Nanobody design against a plasmid activator protein

The target is a plasmid replication, integration and excision activator from Actinomycetes, and the binder is a 116-residue nanobody.

Target sequence: MAIPHNFRVTFDEAFPHGCYMVGEVEQIKDFEASTASKPVFARDKATGEFVWQVTVVDCDPDARDKTVKIKVSSPVRPVPPAPLAGLPFIPVEFDGMTVTPWLNGQRIAYSVRAREMRAPRAAGKPSTASAGSAAGKDAA

Starting design: QVQLVESGGGLVRTGGSLRLSCAASGSYLDVTAMKWYRQAPGLQREWIATIRKSGKVDYASSVEGRFTGSRENEETVYLYLNNLEPEDTAVYYCEVYHRFPDESYWGQGTQVTVSS

The site of interest includes the target's helical Phe31, Glu32 and Ala33, strand residues such as Gln53, Lys69, Lys71, Trp102 and Ser111, and nearby loops. Numbering runs sequentially along each chain, without an antibody scheme.

All structures and outcomes here are computed predictions, untested by experiment. Each variant is compared with the working design, the best so far, and every replacement is in the binder. The starting design cannot be placed on the target with confidence, so its contacts are unknown.

Q: Is the variant with T32Y in CDR1 and Y97L in CDR3 predicted to gain or lose affinity?

A: It loses predicted affinity and is dropped. Its position is as uncertain as the starting design's, so contacts offer no explanation.

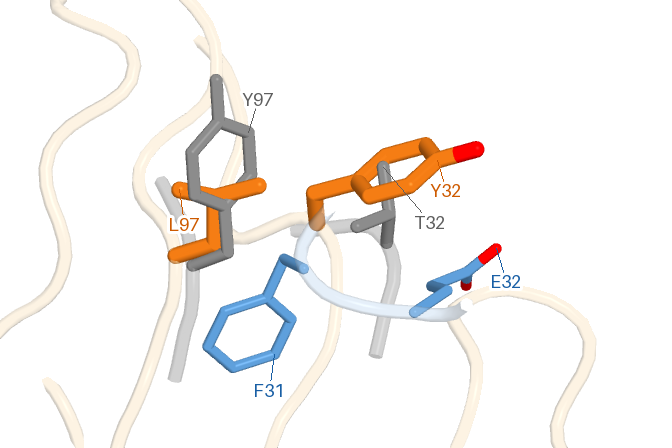
Y97L and T32Y near the target's Phe31 and Glu32, with old side chains gray, new ones orange and target residues blue. Each close-up shows one of several predicted models, with close polar atoms joined by dashes; the discussion ignores those that don't recur across predictions.

Q: What are Y28L and K35M, both in CDR1, likely to do to binding?

A: Likely diminish it, so neither is kept. An aromatic ring and a positive charge give way to aliphatic side chains, but without a reliable pose the cause is unclear.

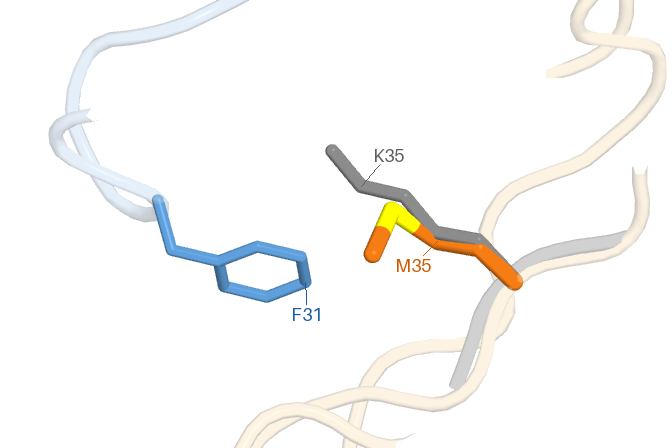
K35M near the target's Phe31.

Q: What does D30G, in CDR1, do to modelled binding?

A: It strengthens it, and this becomes the working design. The binder now takes a definable position, although Gly30 makes no lasting target contact. Removing a charge or freeing the backbone may help the loop settle.

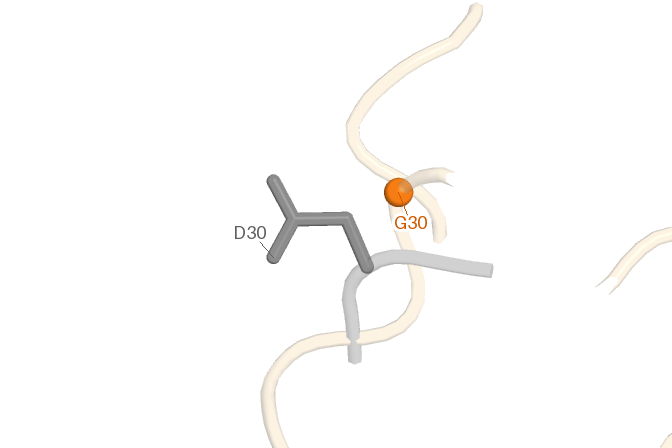
D30G, with no target residue close enough to draw.

Q: In CDR3, Glu103 lies against the target's Lys69 in a salt bridge, and Ser104 touches the target's Phe31. True or false: E103Y with S104P is predicted to favor binding.

A: False; predicted binding falls sharply and the pose becomes uncertain. Tyrosine cannot form the salt bridge and proline constrains the backbone, so either could be responsible. Both are discarded.

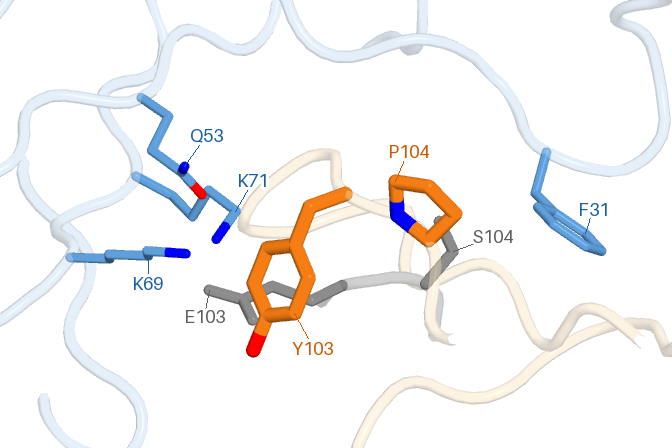
E103Y and S104P near the target's Phe31, Gln53, Lys69 and Lys71.

Q: Asp102 in CDR3 rests against the target's Lys71 and forms a salt bridge with its Arg113. Where does D102S land in predicted binding, relative to the working design?

A: Below it, with no dependable pose. Serine is small and polar but neutral, which suggests that this basic patch prefers a negative charge.

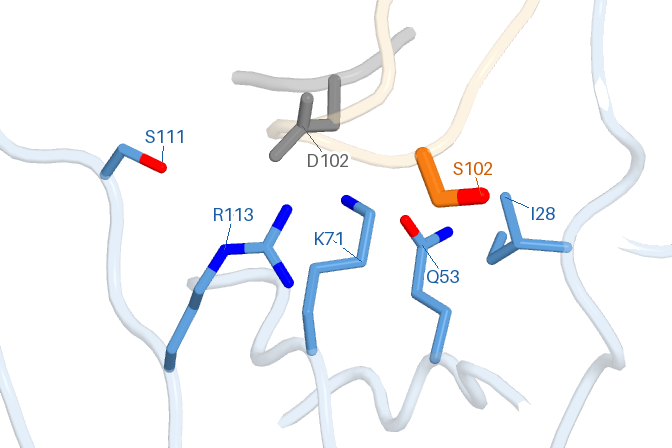
D102S near the target's Gln53, Lys71 and Arg113.

Q: Could you assess whether D102L, replacing that same aspartate beside the target's Lys71 and Arg113, makes a better or worse predicted binder?

A: A much worse one, which cannot be placed reliably. Leucine resembles aspartate in shape but brings a hydrophobic tip to charged neighbors, probably a poor match.

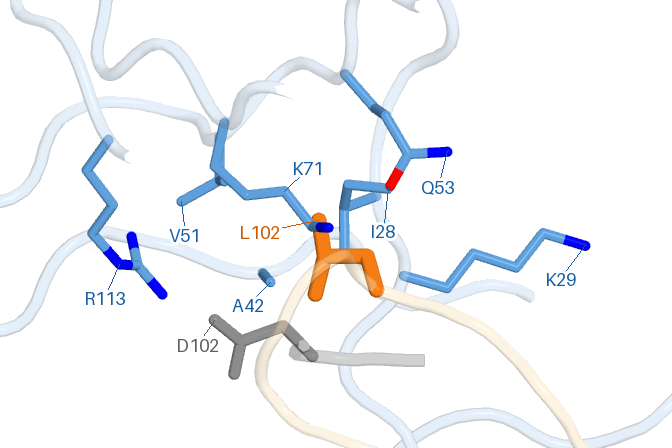
D102L near the target's Ile28, Gln53, Lys71 and Arg113.

Q: Lys35 in CDR1 hydrogen-bonds to the backbone of the target's Phe31 and Ser34, and both it and Tyr97 in CDR3 lean on Phe31. Does K35F with Y97D gain or lose predicted affinity?

A: It loses a great deal, along with a clear pose, and is dropped. Phenylalanine cannot donate lysine's hydrogen bonds, and aspartate puts a charge where an aromatic ring sat; both may contribute.

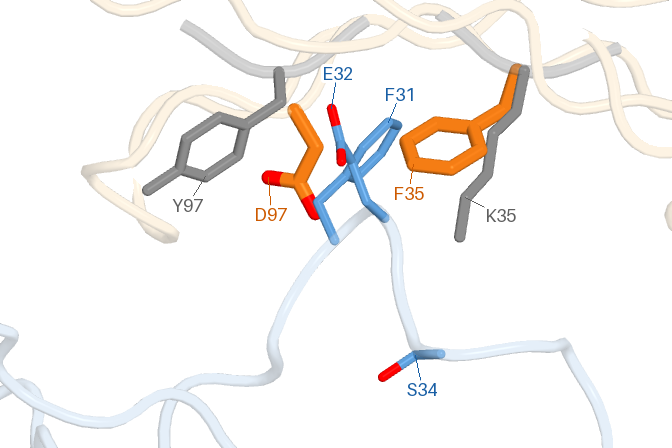
K35F and Y97D near the target's Phe31, Glu32 and Ser34.

Q: What is D102T likely to do to binding, given Asp102's contacts with the target's Lys71 and Arg113?

A: Likely diminish it greatly, leaving the pose unresolved. Serine, leucine and threonine all lack aspartate's charge, the simplest explanation for their shared decline. Asp102 stays.

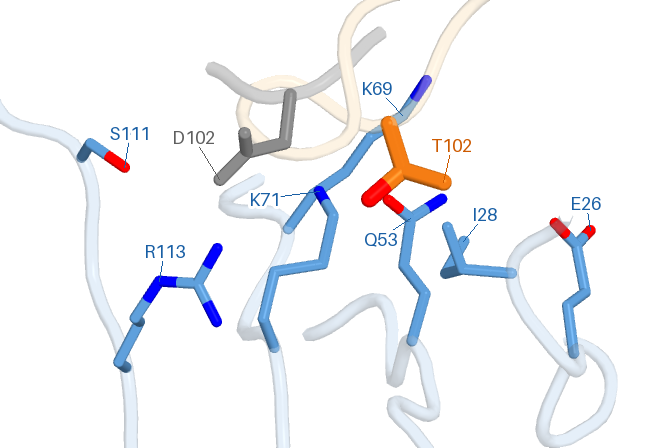
D102T near the target's Gln53, Lys69, Lys71 and Arg113.

Q: Pro101 in CDR3 touches the target's Trp102 and makes a backbone hydrogen bond to its Lys71. What does P101L do to modelled binding?

A: It strengthens it and is carried forward. Leu101 still meets Trp102, while the backbone bond to Lys71 passes to the binder's Arg99. The binder's Ser27 trades a hydrogen bond with the target's Leu103 backbone for one with Asn104, and its Gln1 and Gly26 lose bonds to the target's Asn104 and Gly105. Leucine may let the loop relax while offering the tryptophan a hydrophobic surface.

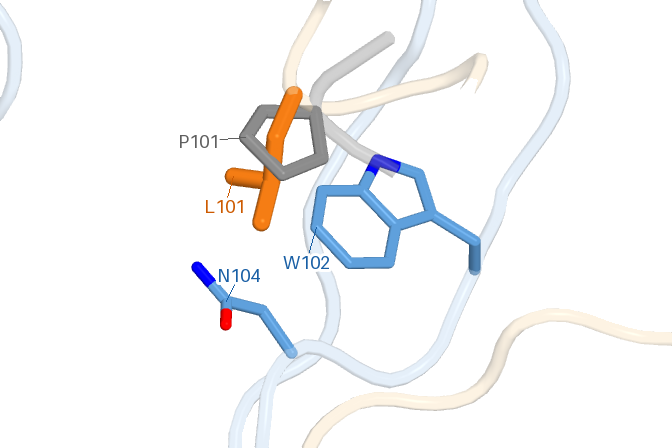
P101L near the target's Trp102 and Asn104.

Q: Tyr28 in CDR1 grazes the target's Leu103, and Glu95 in CDR3 sits against its Phe31. True or false: Y28R with E95G is predicted to favor binding.

A: False; the prediction is far poorer and the placement uncertain, so neither is kept. Glycine may leave a gap beside Phe31, though the arginine's effect cannot be separated.

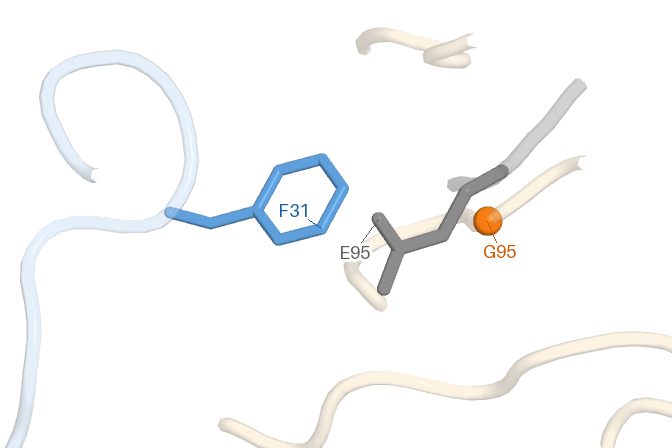
E95G near the target's Phe31.

Q: Leu101 in CDR3 lies against the target's Trp102. Where does L101I land in predicted binding?

A: On par with the working design, which keeps leucine. Ile101 also meets Trp102, and the binder's Glu103 gains a salt bridge to the target's Lys69 without evident benefit. Either aliphatic shape seems to fit.

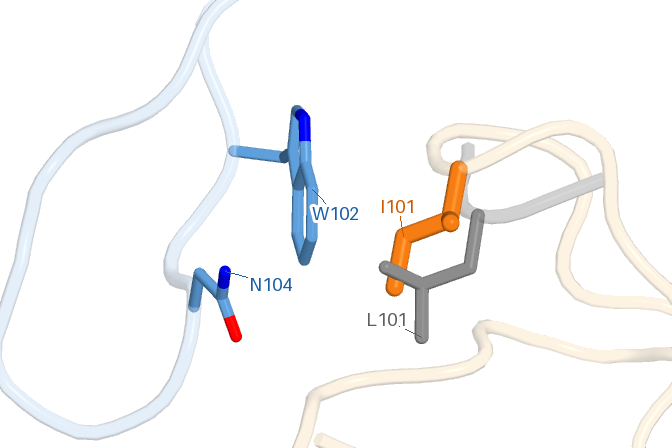
L101I near the target's Trp102 and Asn104.

Q: In CDR3, Arg99 bonds through its backbone to the target's Lys71, and Phe100 contacts the target's Thr100, Trp102 and Ser111. Would R99E with F100Y make a better or worse predicted binder?

A: A better one, and both replacements are adopted. Glu99 keeps the backbone bond, while Tyr100 retains Trp102 and Ser111 but leaves Thr100. An acid may suit the lysine-rich surroundings, or tyrosine's hydroxyl may help; the contacts do not settle which.

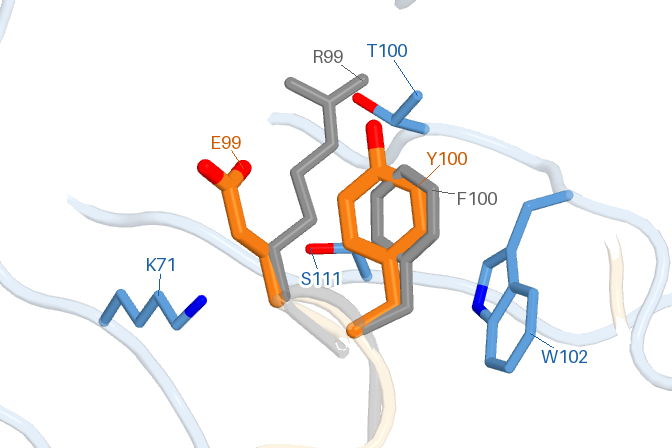
F100Y and R99E near the target's Lys71, Thr100, Trp102 and Ser111.

Q: Arg52 in CDR2 rests on the target's Glu32, and Glu99 in CDR3 holds the backbone bond to its Lys71. Does R52F with E99P gain or lose predicted affinity?

A: It loses heavily and is set aside. The binder adopts a different pose, with Phe52 at the target's Pro16 and His17, and Pro99 at its Cys59. Losing the positive charge near Glu32, or distorting CDR3 with proline, could undermine the earlier arrangement.

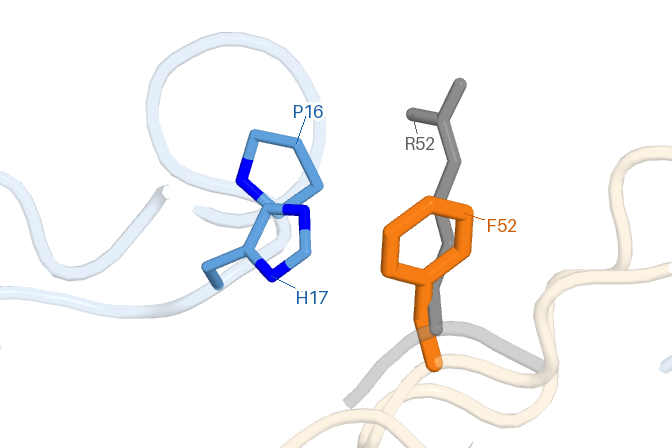
R52F near the target's Pro16 and His17.

Q: Arg52 contacts the target's Glu32, and Val96 in CDR3 just brushes its Phe31. What are R52Y and V96Y likely to do to binding?

A: Likely diminish it, so both are dropped. Tyr52 still reaches Glu32, but Tyr96 finds no stable partner, and the binder's Lys53 loses its backbone bond to Glu32. New contacts from the binder's Tyr100, Asp102 and Glu103 to the target's Thr100, Lys71 and Lys69, respectively, do not compensate. Arginine may complement Glu32 better than an aromatic ring, though neither replacement at 52 is tested alone.

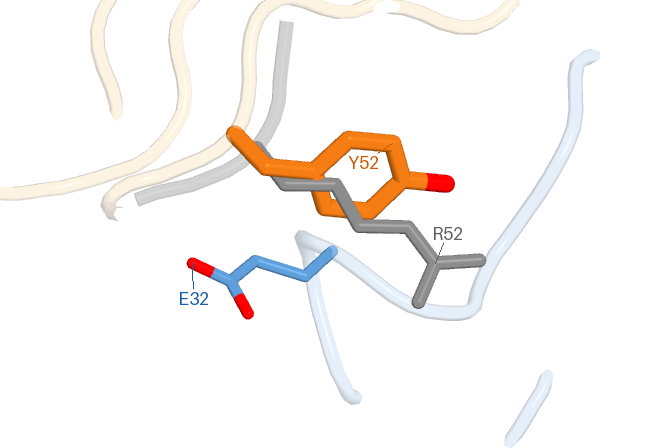
R52Y near the target's Glu32.

Q: Lys35 in CDR1 touches the target's Phe31 and bonds to the backbone there and at Ser34, while Thr50 in CDR2 skims its Glu32. What do K35S and T50R do to modelled binding?

A: They weaken it greatly, leave no trustworthy pose, and are discarded. Serine is probably too short for lysine's bonds, and arginine may crowd the helix despite its complementary charge.

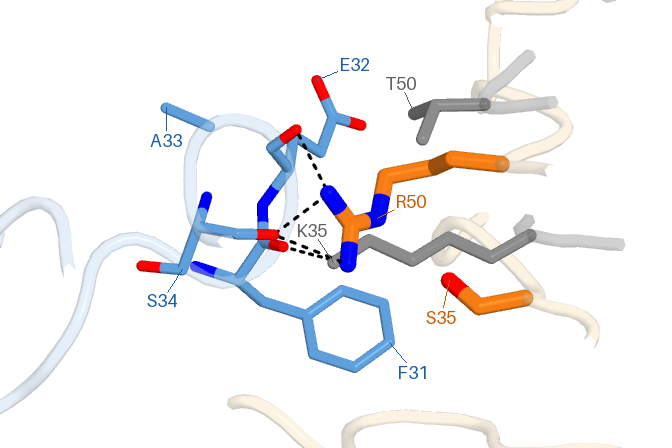
K35S and T50R near the target's Phe31, Glu32, Ala33 and Ser34.

Q: His98 and Leu101 in CDR3 both contact the target's Trp102. True or false: H98V with L101I is predicted to favor binding.

A: False; predicted binding drops steeply, so neither is kept. Ile101 stays on Trp102, but Val98 has no persistent contact. The binder's Glu99 swaps its bond to the target's Lys71 for a salt bridge with Lys45, its Tyr100 shifts from Ser111 to Thr100, and its Gln1 replaces Ser27 in bonding to the target's Asn104. Since L101I alone is neutral in an earlier working design, losing histidine's ring is the likelier cause.

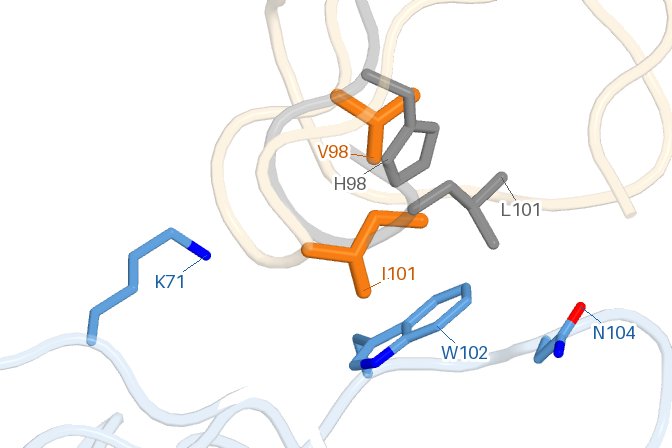
L101I and H98V near the target's Lys71, Trp102 and Asn104.

Q: Thr50 in CDR2 lightly touches the target's Glu32, and Glu95 in CDR3 lies against its Phe31. Where does T50A with E95G land in predicted binding?

A: Far below the working design, with no settled pose. Both variants containing E95G fare very poorly, hinting that this side chain supports the Phe31 contact, though each carries another replacement.

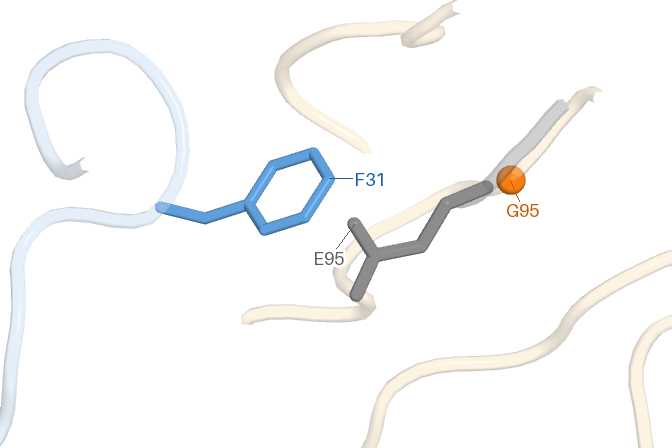
E95G near the target's Phe31.

Q: In CDR1, Leu29 has no regular target contact, and Ala33 touches the target's Phe31 and Glu32. Would L29S with A33G make a better or worse predicted binder?

A: A better one, and both are kept. Ser29 grazes the target's Trp102, and Gly33 makes a backbone hydrogen bond to Glu32. The binder's Thr32 now meets Phe31, its Ser27 switches from the target's Asn104 back to the Leu103 backbone, and its Lys53 no longer sits near the like-charged target Lys45. Removing alanine's methyl may let the helix approach more closely, although L29S could also contribute.

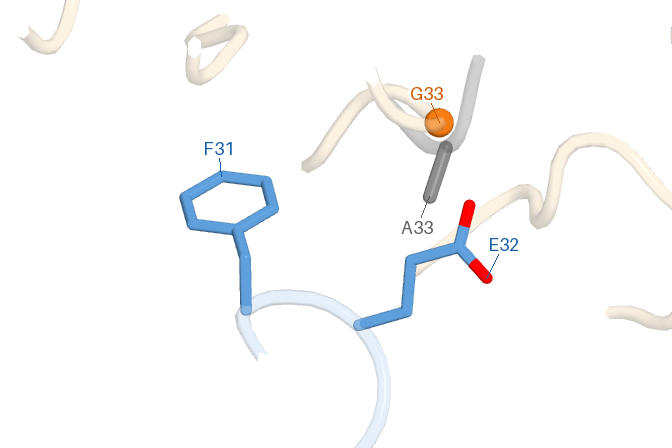
A33G near the target's Phe31 and Glu32.

The best design carries L29S, D30G, A33G, R99E, F100Y and P101L. It is predicted to bind far better than the starting design, with moderate confidence in its interface.

Final design: QVQLVESGGGLVRTGGSLRLSCAASGSYSGVTGMKWYRQAPGLQREWIATIRKSGKVDYASSVEGRFTGSRENEETVYLYLNNLEPEDTAVYYCEVYHEYLDESYWGQGTQVTVSS

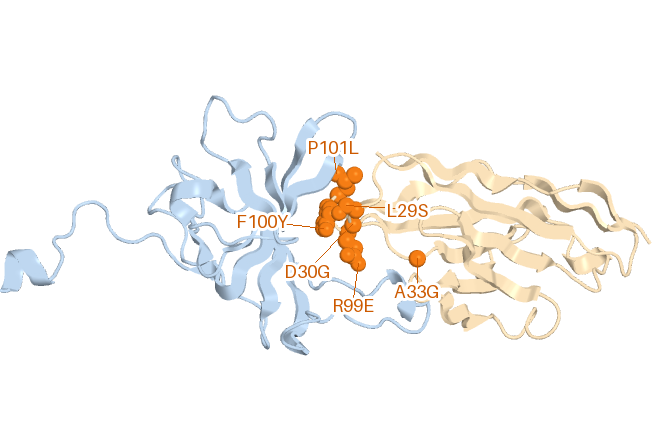
The final complex, with the target pale blue, the binder pale orange and side chains that differ from the start as orange spheres.

At the target's helix, the predictions favor surrounding Phe31 with the binder's Thr32, Lys35, Glu95 and Tyr97, with a long hydrogen-bond donor at 35 to reach the target backbone. The target's Glu32 is met by Thr50, a positive Arg52, and the backbones of Gly33 and Lys53. Most of this evidence comes from paired replacements, so individual preferences remain tentative.

At the target's Trp102, they favor rings at binder positions 98 and 100 and leucine or isoleucine at 101. Glu99's backbone holds the target's Lys71, and Ser27 bonds to its Leu103 backbone. The clearest preference is for aspartate at binder position 102, which finally forms a salt bridge with the target's Lys69 and a hydrogen bond with Gln53, despite the like charge of nearby Glu26.

The predictions favor keeping glycine at binder position 30 and avoiding neutral residues at 102 or proline at 101. More tentatively, they disfavor giving up Lys35, Arg52, Glu95, Tyr97 or His98, or introducing proline at 99 or 104.